Interviewer: The target is a Pseudomonadota protein of the glyoxalase/bleomycin resistance protein/dioxygenase superfamily. Where does our 66-residue minibinder sit on it?

Designer: Its strands and loops cover a helix, a neighboring strand and the end of another helix. Structures and effects on binding are all computed, not measured.

Interviewer: The target's sequence is MSSQSNTPARPFSLMGLDHIVLRTPDPATLIGFYVEVLGAIVEREIPKFQLTQLRAGRSLIDVIGVDAPLAAENERNVDHFCLRIDPWDEAAIATYLRPYGLLVEESGIRYGAEGNGPSIYIKDPEGNVVELKGPPTD

The binder starts as MWRLAPLDEADDVSPELKERMRRLLEEKRRRLGIPDNRIVGVKVEHEGRRYIVFLRDDRVRVNIKE

Predicted structure:
Amino acid sequence: MSSQSNTPARPFSLMGLDHIVLRTPDPATLIGFYVEVLGAIVEREIPKFQLTQLRAGRSLIDVIGVDAPLAAENERNVDHFCLRIDPWDEAAIATYLRPYGLLVEESGIRYGAEGNGPSIYIKDPEGNVVELKGPPTD
Amino acid sequence: MWRLAPLDEADDVSPELKERMRRLLEEKRRRLGIPDNRIVGVKVEHEGRRYIVFLRDDRVRVNIKE
Repeated sequence: MSSQSNTPARPFSLMGLDHIVLRTPDPATLIGFYVEVLGAIVEREIPKFQLTQLRAGRSLIDVIGVDAPLAAENERNVDHFCLRIDPWDEAAIATYLRPYGLLVEESGIRYGAEGNGPSIYIKDPEGNVVELKGPPTD
Repeated sequence: MWRLAPLDEADDVSPELKERMRRLLEEKRRRLGIPDNRIVGVKVEHEGRRYIVFLRDDRVRVNIKE
């Protein structure tokens, strides 16, 4: 027996982000953005909870309808979340997004779960900041 | 299971319901002042069937609960 460890071993490991949940007073429009602009797929709905679950690769984006407008953007704790996309063609992405009034700046190289890669930021109709990140460059 | 299709190609949606869906989307866009280049959506329930309908660049597509 080891006499030098009094801290029990963690009985689990993190396997990744499984899902995120967004609240909105206008679910149909927010769902439309993720489905029509970003290519998410409506997978499941639970009307009792005003919940629609959107498939985004290995994760879900859940959308919950609420009755009242949300707090201002500067009062939100979550700064942004990131959707990994493939392939990365900066000019094609910018051209695709521009007609929708999305603010597309020059990409930056940013560190993420797979290392350094190009990314941009956009906003969804609820004002959430969404990073779109390409595959690693290293 | 949900199916996504262009509204004009959704043969299981009556012409009358298609017209109602288009009207609801246009009325919502106008009422809320949403620019033409932004997505607008509505949920519709008709005769026990549920729909989520999207207006994008004058194109209408519908998710249908099967």

Every mutation is in the binder. What about methionine in place of Asp57, a loop residue with no steady target contact?

Designer: Predicted binding is sharply reduced, and the model cannot place the binder confidently. Aspartate may help shape the loop, but the contacts don't explain the loss.

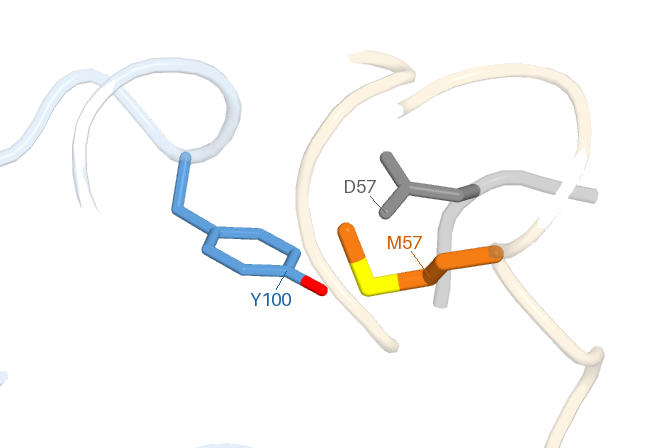
Methionine in place of Asp57, overlaid on the earlier pose near target Tyr100, with the old side chain gray, the new orange and the target blue. These views use one predicted model apiece and draw its polar contacts as dashes; the text goes by what most predictions agree on, which may be fewer bonds.

Interviewer: And glutamate in place of Ile34, another loop residue without a lasting contact?

Designer: That is superior by the score and becomes the working design. Glu34 makes no steady contact either, and binder Asn37 loses its hydrogen bond to the target's Pro99 backbone, so the interface offers no obvious reason.

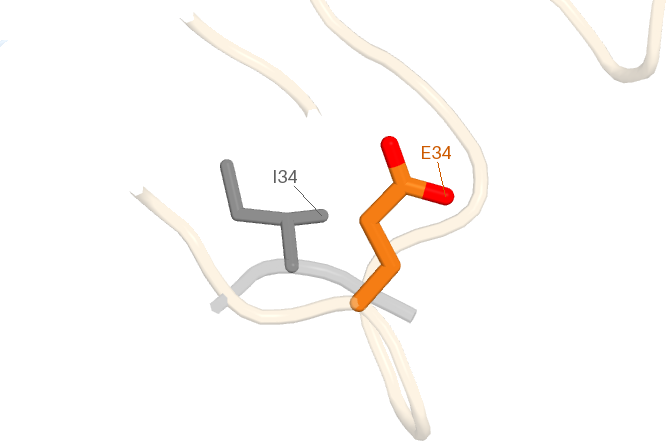
Glutamate in place of Ile34, with no target residue near enough to draw.

Interviewer: Next come alanine in place of Lys28 and serine in place of Arg56. The helical lysine forms a salt bridge with target Asp26; the arginine, on the third strand, packs and hydrogen-bonds with target Glu36, Tyr96 and Tyr100.

Designer: The pair is computed to be very unfavorable, with no reliable pose. Shortening both side chains plausibly removes two anchors, but their shares can't be separated.

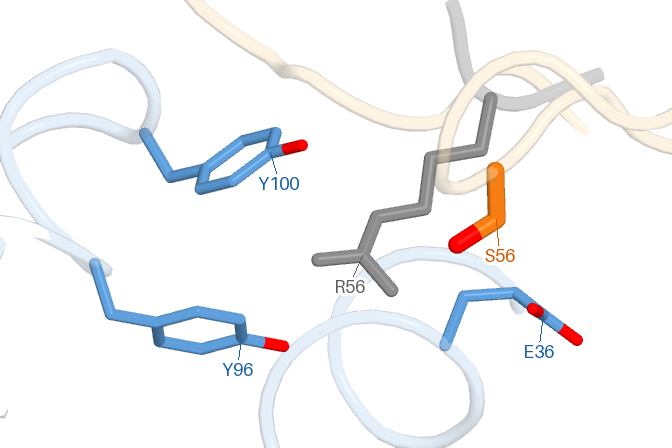
Serine in place of Arg56, overlaid on the earlier pose beside target Glu36, Tyr96 and Tyr100.

Interviewer: What if only that arginine and its contacts change, with methionine in place of Arg56?

Designer: Predicted binding is essentially unchanged, so arginine stays. Methionine packs only on target Tyr100, and binder Asp57 loses a hydrogen bond it had formed to that tyrosine. New bonds from binder Asn37 and Arg38 to the target's backbone may compensate.

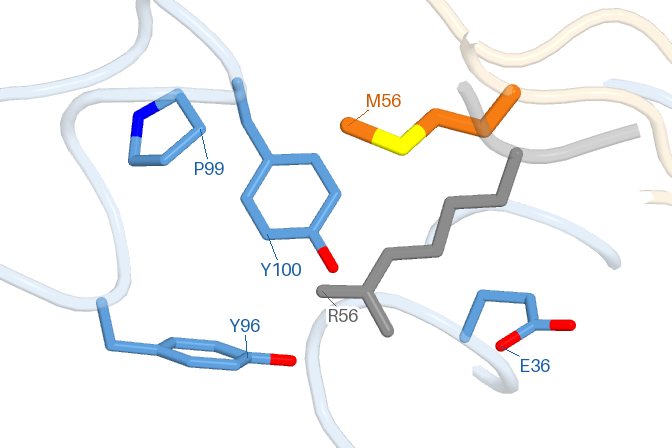
Methionine in place of Arg56, with target Glu36, Tyr96, Pro99 and Tyr100.

Interviewer: How about isoleucine in place of Val44, on the second strand and without a stable target contact?

Designer: It is about level by the score and isn't kept. Isoleucine doesn't engage the target either, so its extra carbon probably matters little.

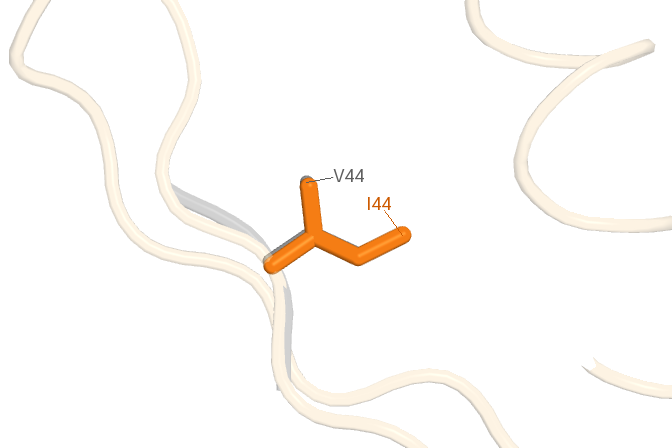
Isoleucine in place of Val44, with no target residue within drawing range.

Interviewer: Now alanine in place of Trp2, which lies on the first strand against target Val42 and Glu45.

Designer: That is far less likely to bind, by the model, and no dependable pose emerges. A methyl group presumably cannot cover the surface that the broad indole ring does.

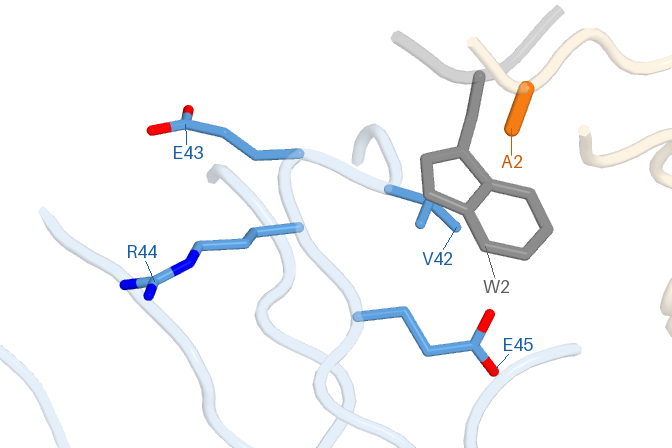
Alanine in place of Trp2, with target Val42, Glu43, Arg44 and Glu45.

Interviewer: And phenylalanine in place of Arg56, the residue reaching target Glu36, Tyr96 and Tyr100?

Designer: Predicted binding is improved, and this becomes the working design. The ring packs on target Pro99 and Tyr100, while binder Asn37 gains contact with Tyr100. Proline and tyrosine rings are good partners for an aromatic face, which may outweigh the lost hydrogen bonds.

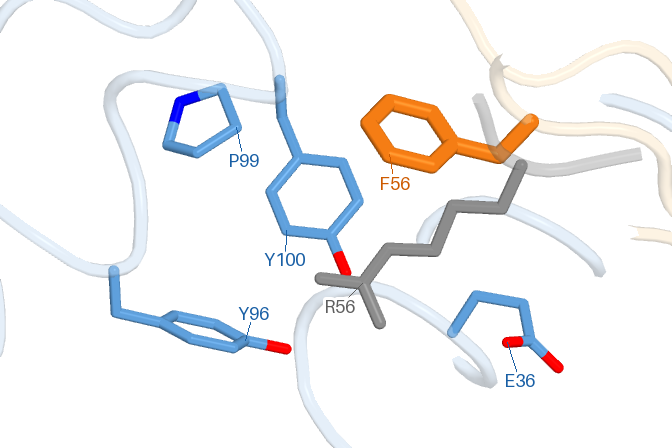
Phenylalanine in place of Arg56, with target Glu36, Tyr96, Pro99 and Tyr100.

Interviewer: This round pairs glutamate in place of Lys43 with alanine in place of Arg61. These strand residues form salt bridges with target Glu45 and Glu36, respectively.

Designer: The result is markedly inferior by the score. Glu43 only grazes target Ala28, and Ala61 holds no contact. Both bridges vanish and a negative charge arrives near an acidic surface, so electrostatics is a likely cause, though neither mutation is isolated.

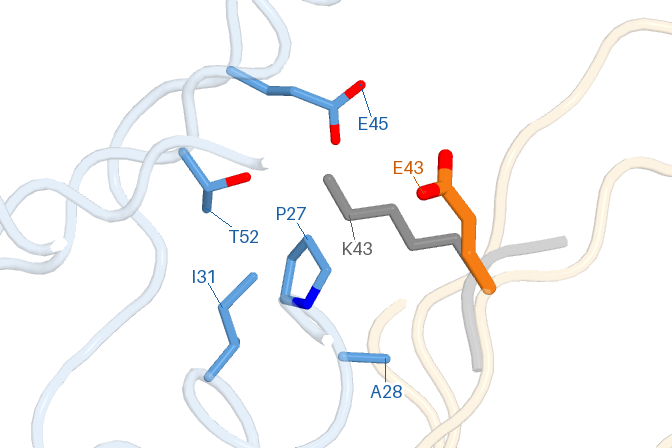
Glutamate in place of Lys43, with target Pro27, Ala28, Ile31, Glu45 and Thr52.

Interviewer: What about alanine in place of Val42 with tryptophan in place of Phe56? The valine, on the second strand, just brushes target Ala28; the phenylalanine rests on target Pro99 and Tyr100.

Designer: Together they are computed to be favorable, and both enter the working design. Each keeps its predecessor's partners. The larger ring may cover them better, but the alanine could also contribute.

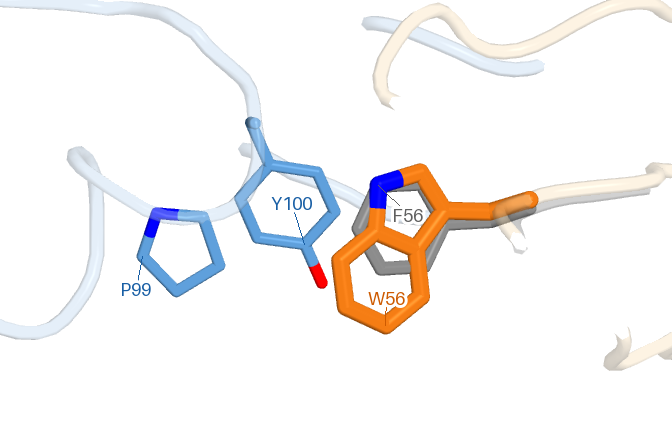
Tryptophan in place of Phe56, with target Pro99 and Tyr100.

Interviewer: Suppose we put arginine in place of Trp2, still lying against target Val42 and Glu45.

Designer: Predicted binding is greatly reduced, and the binder's placement becomes uncertain. Arginine could in principle pair with Glu45, but this result and the alanine's suggest that the position needs broad hydrophobic packing.

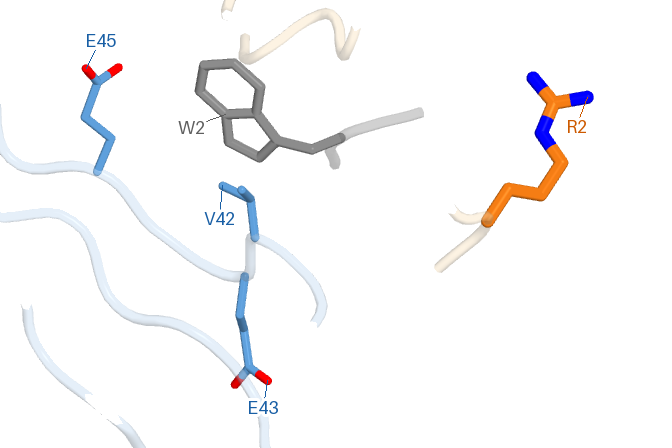
Arginine in place of Trp2, overlaid on the earlier pose beside target Val42, Glu43 and Glu45.

Interviewer: Then serine in place of Arg50 with asparagine in place of Arg61. Arg50, on the third strand, bridges to target Glu45 and packs on Pro47; Arg61 bridges to target Glu36.

Designer: This is less likely to bind, by the model. Ser50 hardly reaches Glu45, while Asn61 still packs on Glu36 and hydrogen-bonds to it. Neutral polar groups seem weaker substitutes for the charge pairs, though either mutation could be responsible.

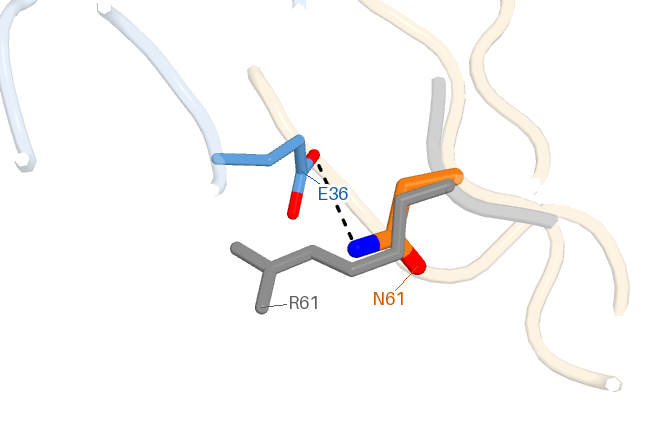
Asparagine in place of Arg61, with target Glu36.

Interviewer: What happens with arginine in place of Ile39, a loop residue nestled against target Gly32, Glu36, Val37 and Tyr100?

Designer: It is far inferior by the score. Arginine keeps Tyr100 and hydrogen-bonds to the target's Pro99 backbone but abandons the other partners, and binder Trp56 shifts off Pro99. This niche between helices probably suits a compact, nonpolar side chain.

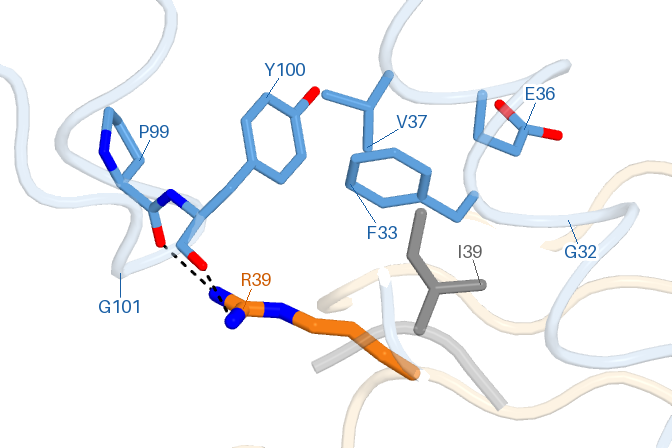
Arginine in place of Ile39, with target Gly32, Phe33, Glu36, Val37, Pro99, Tyr100 and Gly101.

Interviewer: And leucine in place of Phe54, on the third strand, covering target Ile31, Gly32, Val35 and Glu36?

Designer: The swap is computed to be strongly unfavorable. Leucine retains only Gly32. Glycine leaves a flat opening on the helix, and a ring can likely lie across it and reach neighbors that leucine misses.

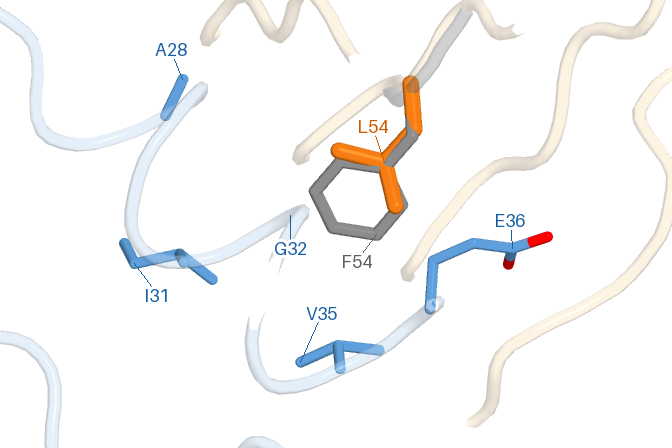
Leucine in place of Phe54, with target Ala28, Ile31, Gly32, Val35 and Glu36.

Interviewer: How does asparagine in place of Trp56 fare, given that ring's packing on target Pro99 and Tyr100?

Designer: Predicted binding is reduced. Asparagine hydrogen-bonds to Tyr100, and binder Asn37 bonds to the target's Pro99 backbone, but these apparently don't repay the lost packing.

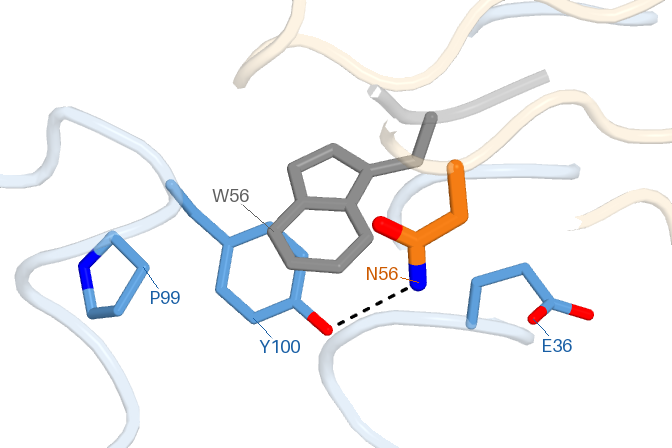
Asparagine in place of Trp56, with target Glu36, Pro99 and Tyr100.

Interviewer: Take aspartate in place of Asn37, which leans on target Tyr100 from a loop.

Designer: That is inferior by the score. The Tyr100 contact persists, so contacts alone don't account for it. A negative charge may be unwelcome beside this acidic site.

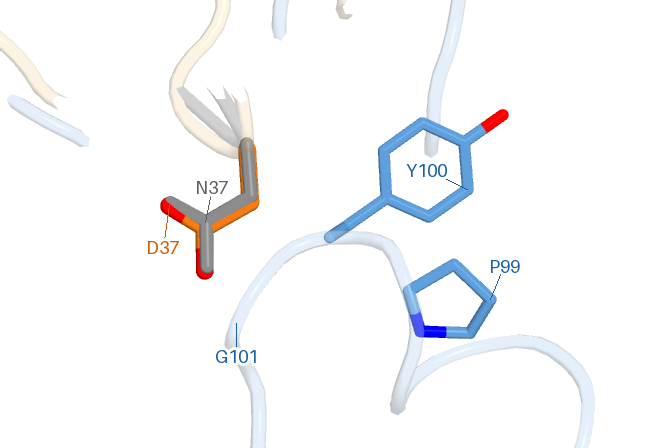
Aspartate in place of Asn37, with target Pro99, Tyr100 and Gly101.

Interviewer: What about methionine in place of Trp56, over target Pro99 and Tyr100?

Designer: It is much less likely to bind, by the model, although it touches both. Methionine matched arginine earlier, but the comparison is now with tryptophan. A flexible chain probably fits less well than a flat ring; why it costs more than asparagine is unclear.

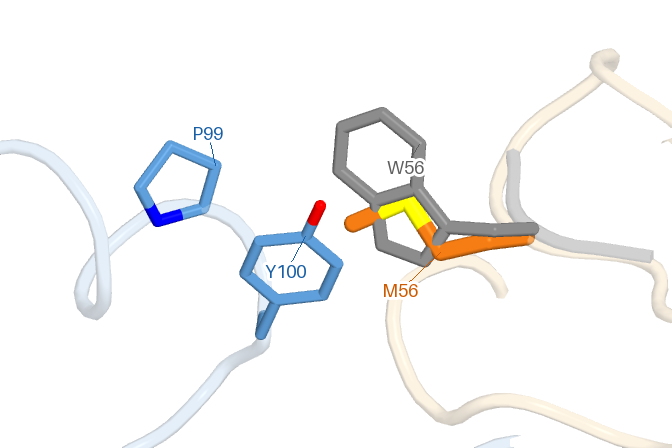
Methionine in place of Trp56, with target Pro99 and Tyr100.

Interviewer: And tryptophan in place of Asn37, against target Tyr100?

Designer: Predicted binding is heavily reduced. The ring touches Tyr100 and adds target Gly101, so more contact need not help. Its bulk may strain the loop; together with aspartate, it suggests a preference for something small and neutral.

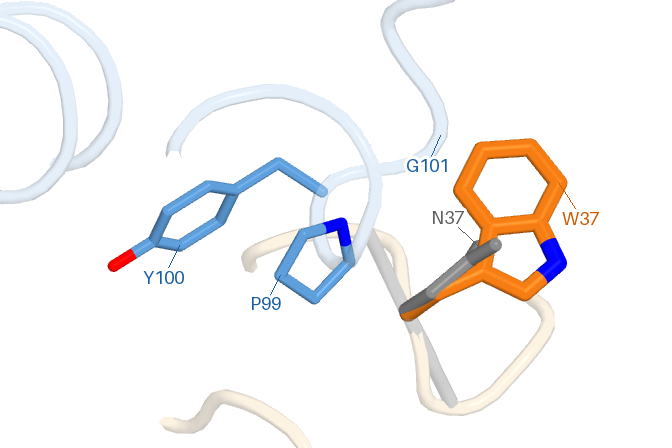
Tryptophan in place of Asn37, with target Pro99, Tyr100 and Gly101.

Interviewer: Consider phenylalanine in place of both Gly41 and Trp56. The glycine's backbone, in the second strand, hydrogen-bonds to target Thr29; the tryptophan covers target Pro99 and Tyr100.

Designer: The combination is computed to be highly unfavorable, with no trustworthy pose. Phenylalanine was acceptable at position 56 earlier, so I suspect crowding where glycine lets the backbone approach, but this round doesn't isolate that.

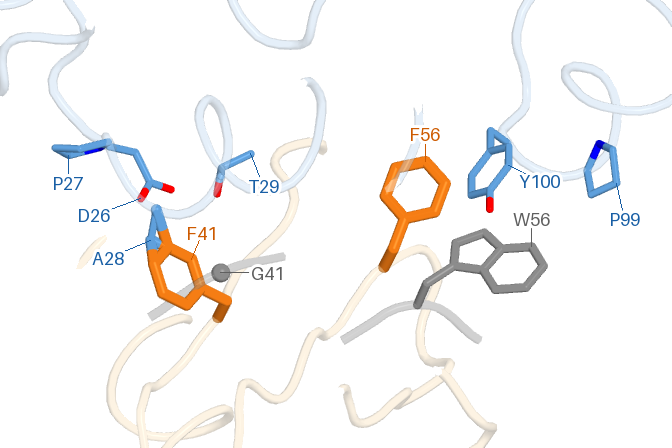
Phenylalanine in place of Gly41 and Trp56, with target Asp26, Pro27, Ala28, Thr29, Pro99 and Tyr100.

Interviewer: What about histidine in place of Lys28, the salt-bridge partner of target Asp26?

Designer: It is less likely to bind, by the model. Histidine packs on Asp26 and hydrogen-bonds to it, but is mostly uncharged, which probably weakens the attraction.

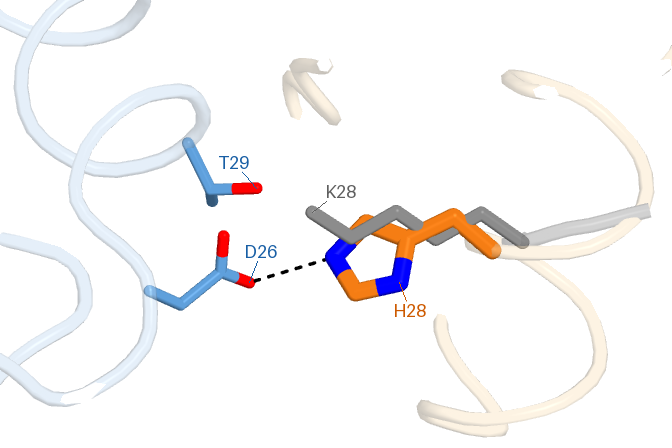
Histidine in place of Lys28, with target Asp26 and Thr29.

Interviewer: Which design comes out best overall?

Designer: The one carrying Glu34, Ala42 and Trp56. It is far superior to the start by the score, with a confidently predicted interface.

Its sequence is MWRLAPLDEADDVSPELKERMRRLLEEKRRRLGEPDNRIVGAKVEHEGRRYIVFLWDDRVRVNIKE

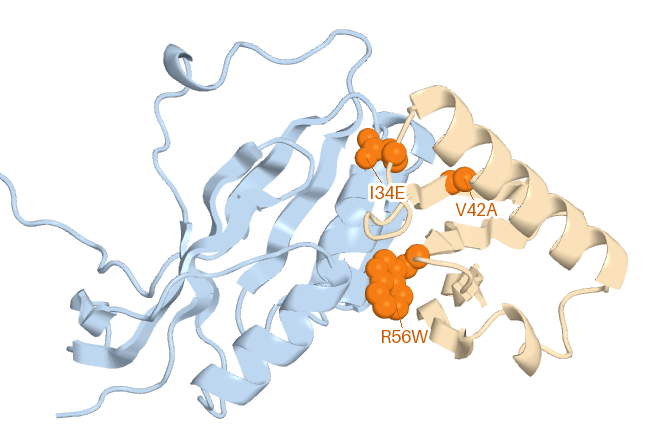
The final complex, with the target pale blue, the binder pale orange and side chains that differ from the start as orange spheres.

Interviewer: So what does this target want from a binder?

Designer: The predictions favor aromatic rings at three binder positions: Trp2 on target Val42 and Glu45, Phe54 across the helix at target Gly32, and Trp56 on target Pro99 and Tyr100. They also favor nonpolar Ile39 between the helices, small neutral Asn37 beside target Tyr100, and probably Gly41 for the close approach to target Thr29.

Around that core, they favor positive charges facing the target's acids: Lys28 for Asp26, Lys43 and Arg50 for Glu45, and Arg61 for Glu36, though only Lys28 is changed on its own. Binder Glu34 and Asp57 are worth keeping, for reasons the contacts leave unclear. The predictions argue against replacing the rings with small or flexible side chains, putting charge at positions 37 or 39, crowding 37 or probably 41, and trading salt bridges for neutral hydrogen bonds.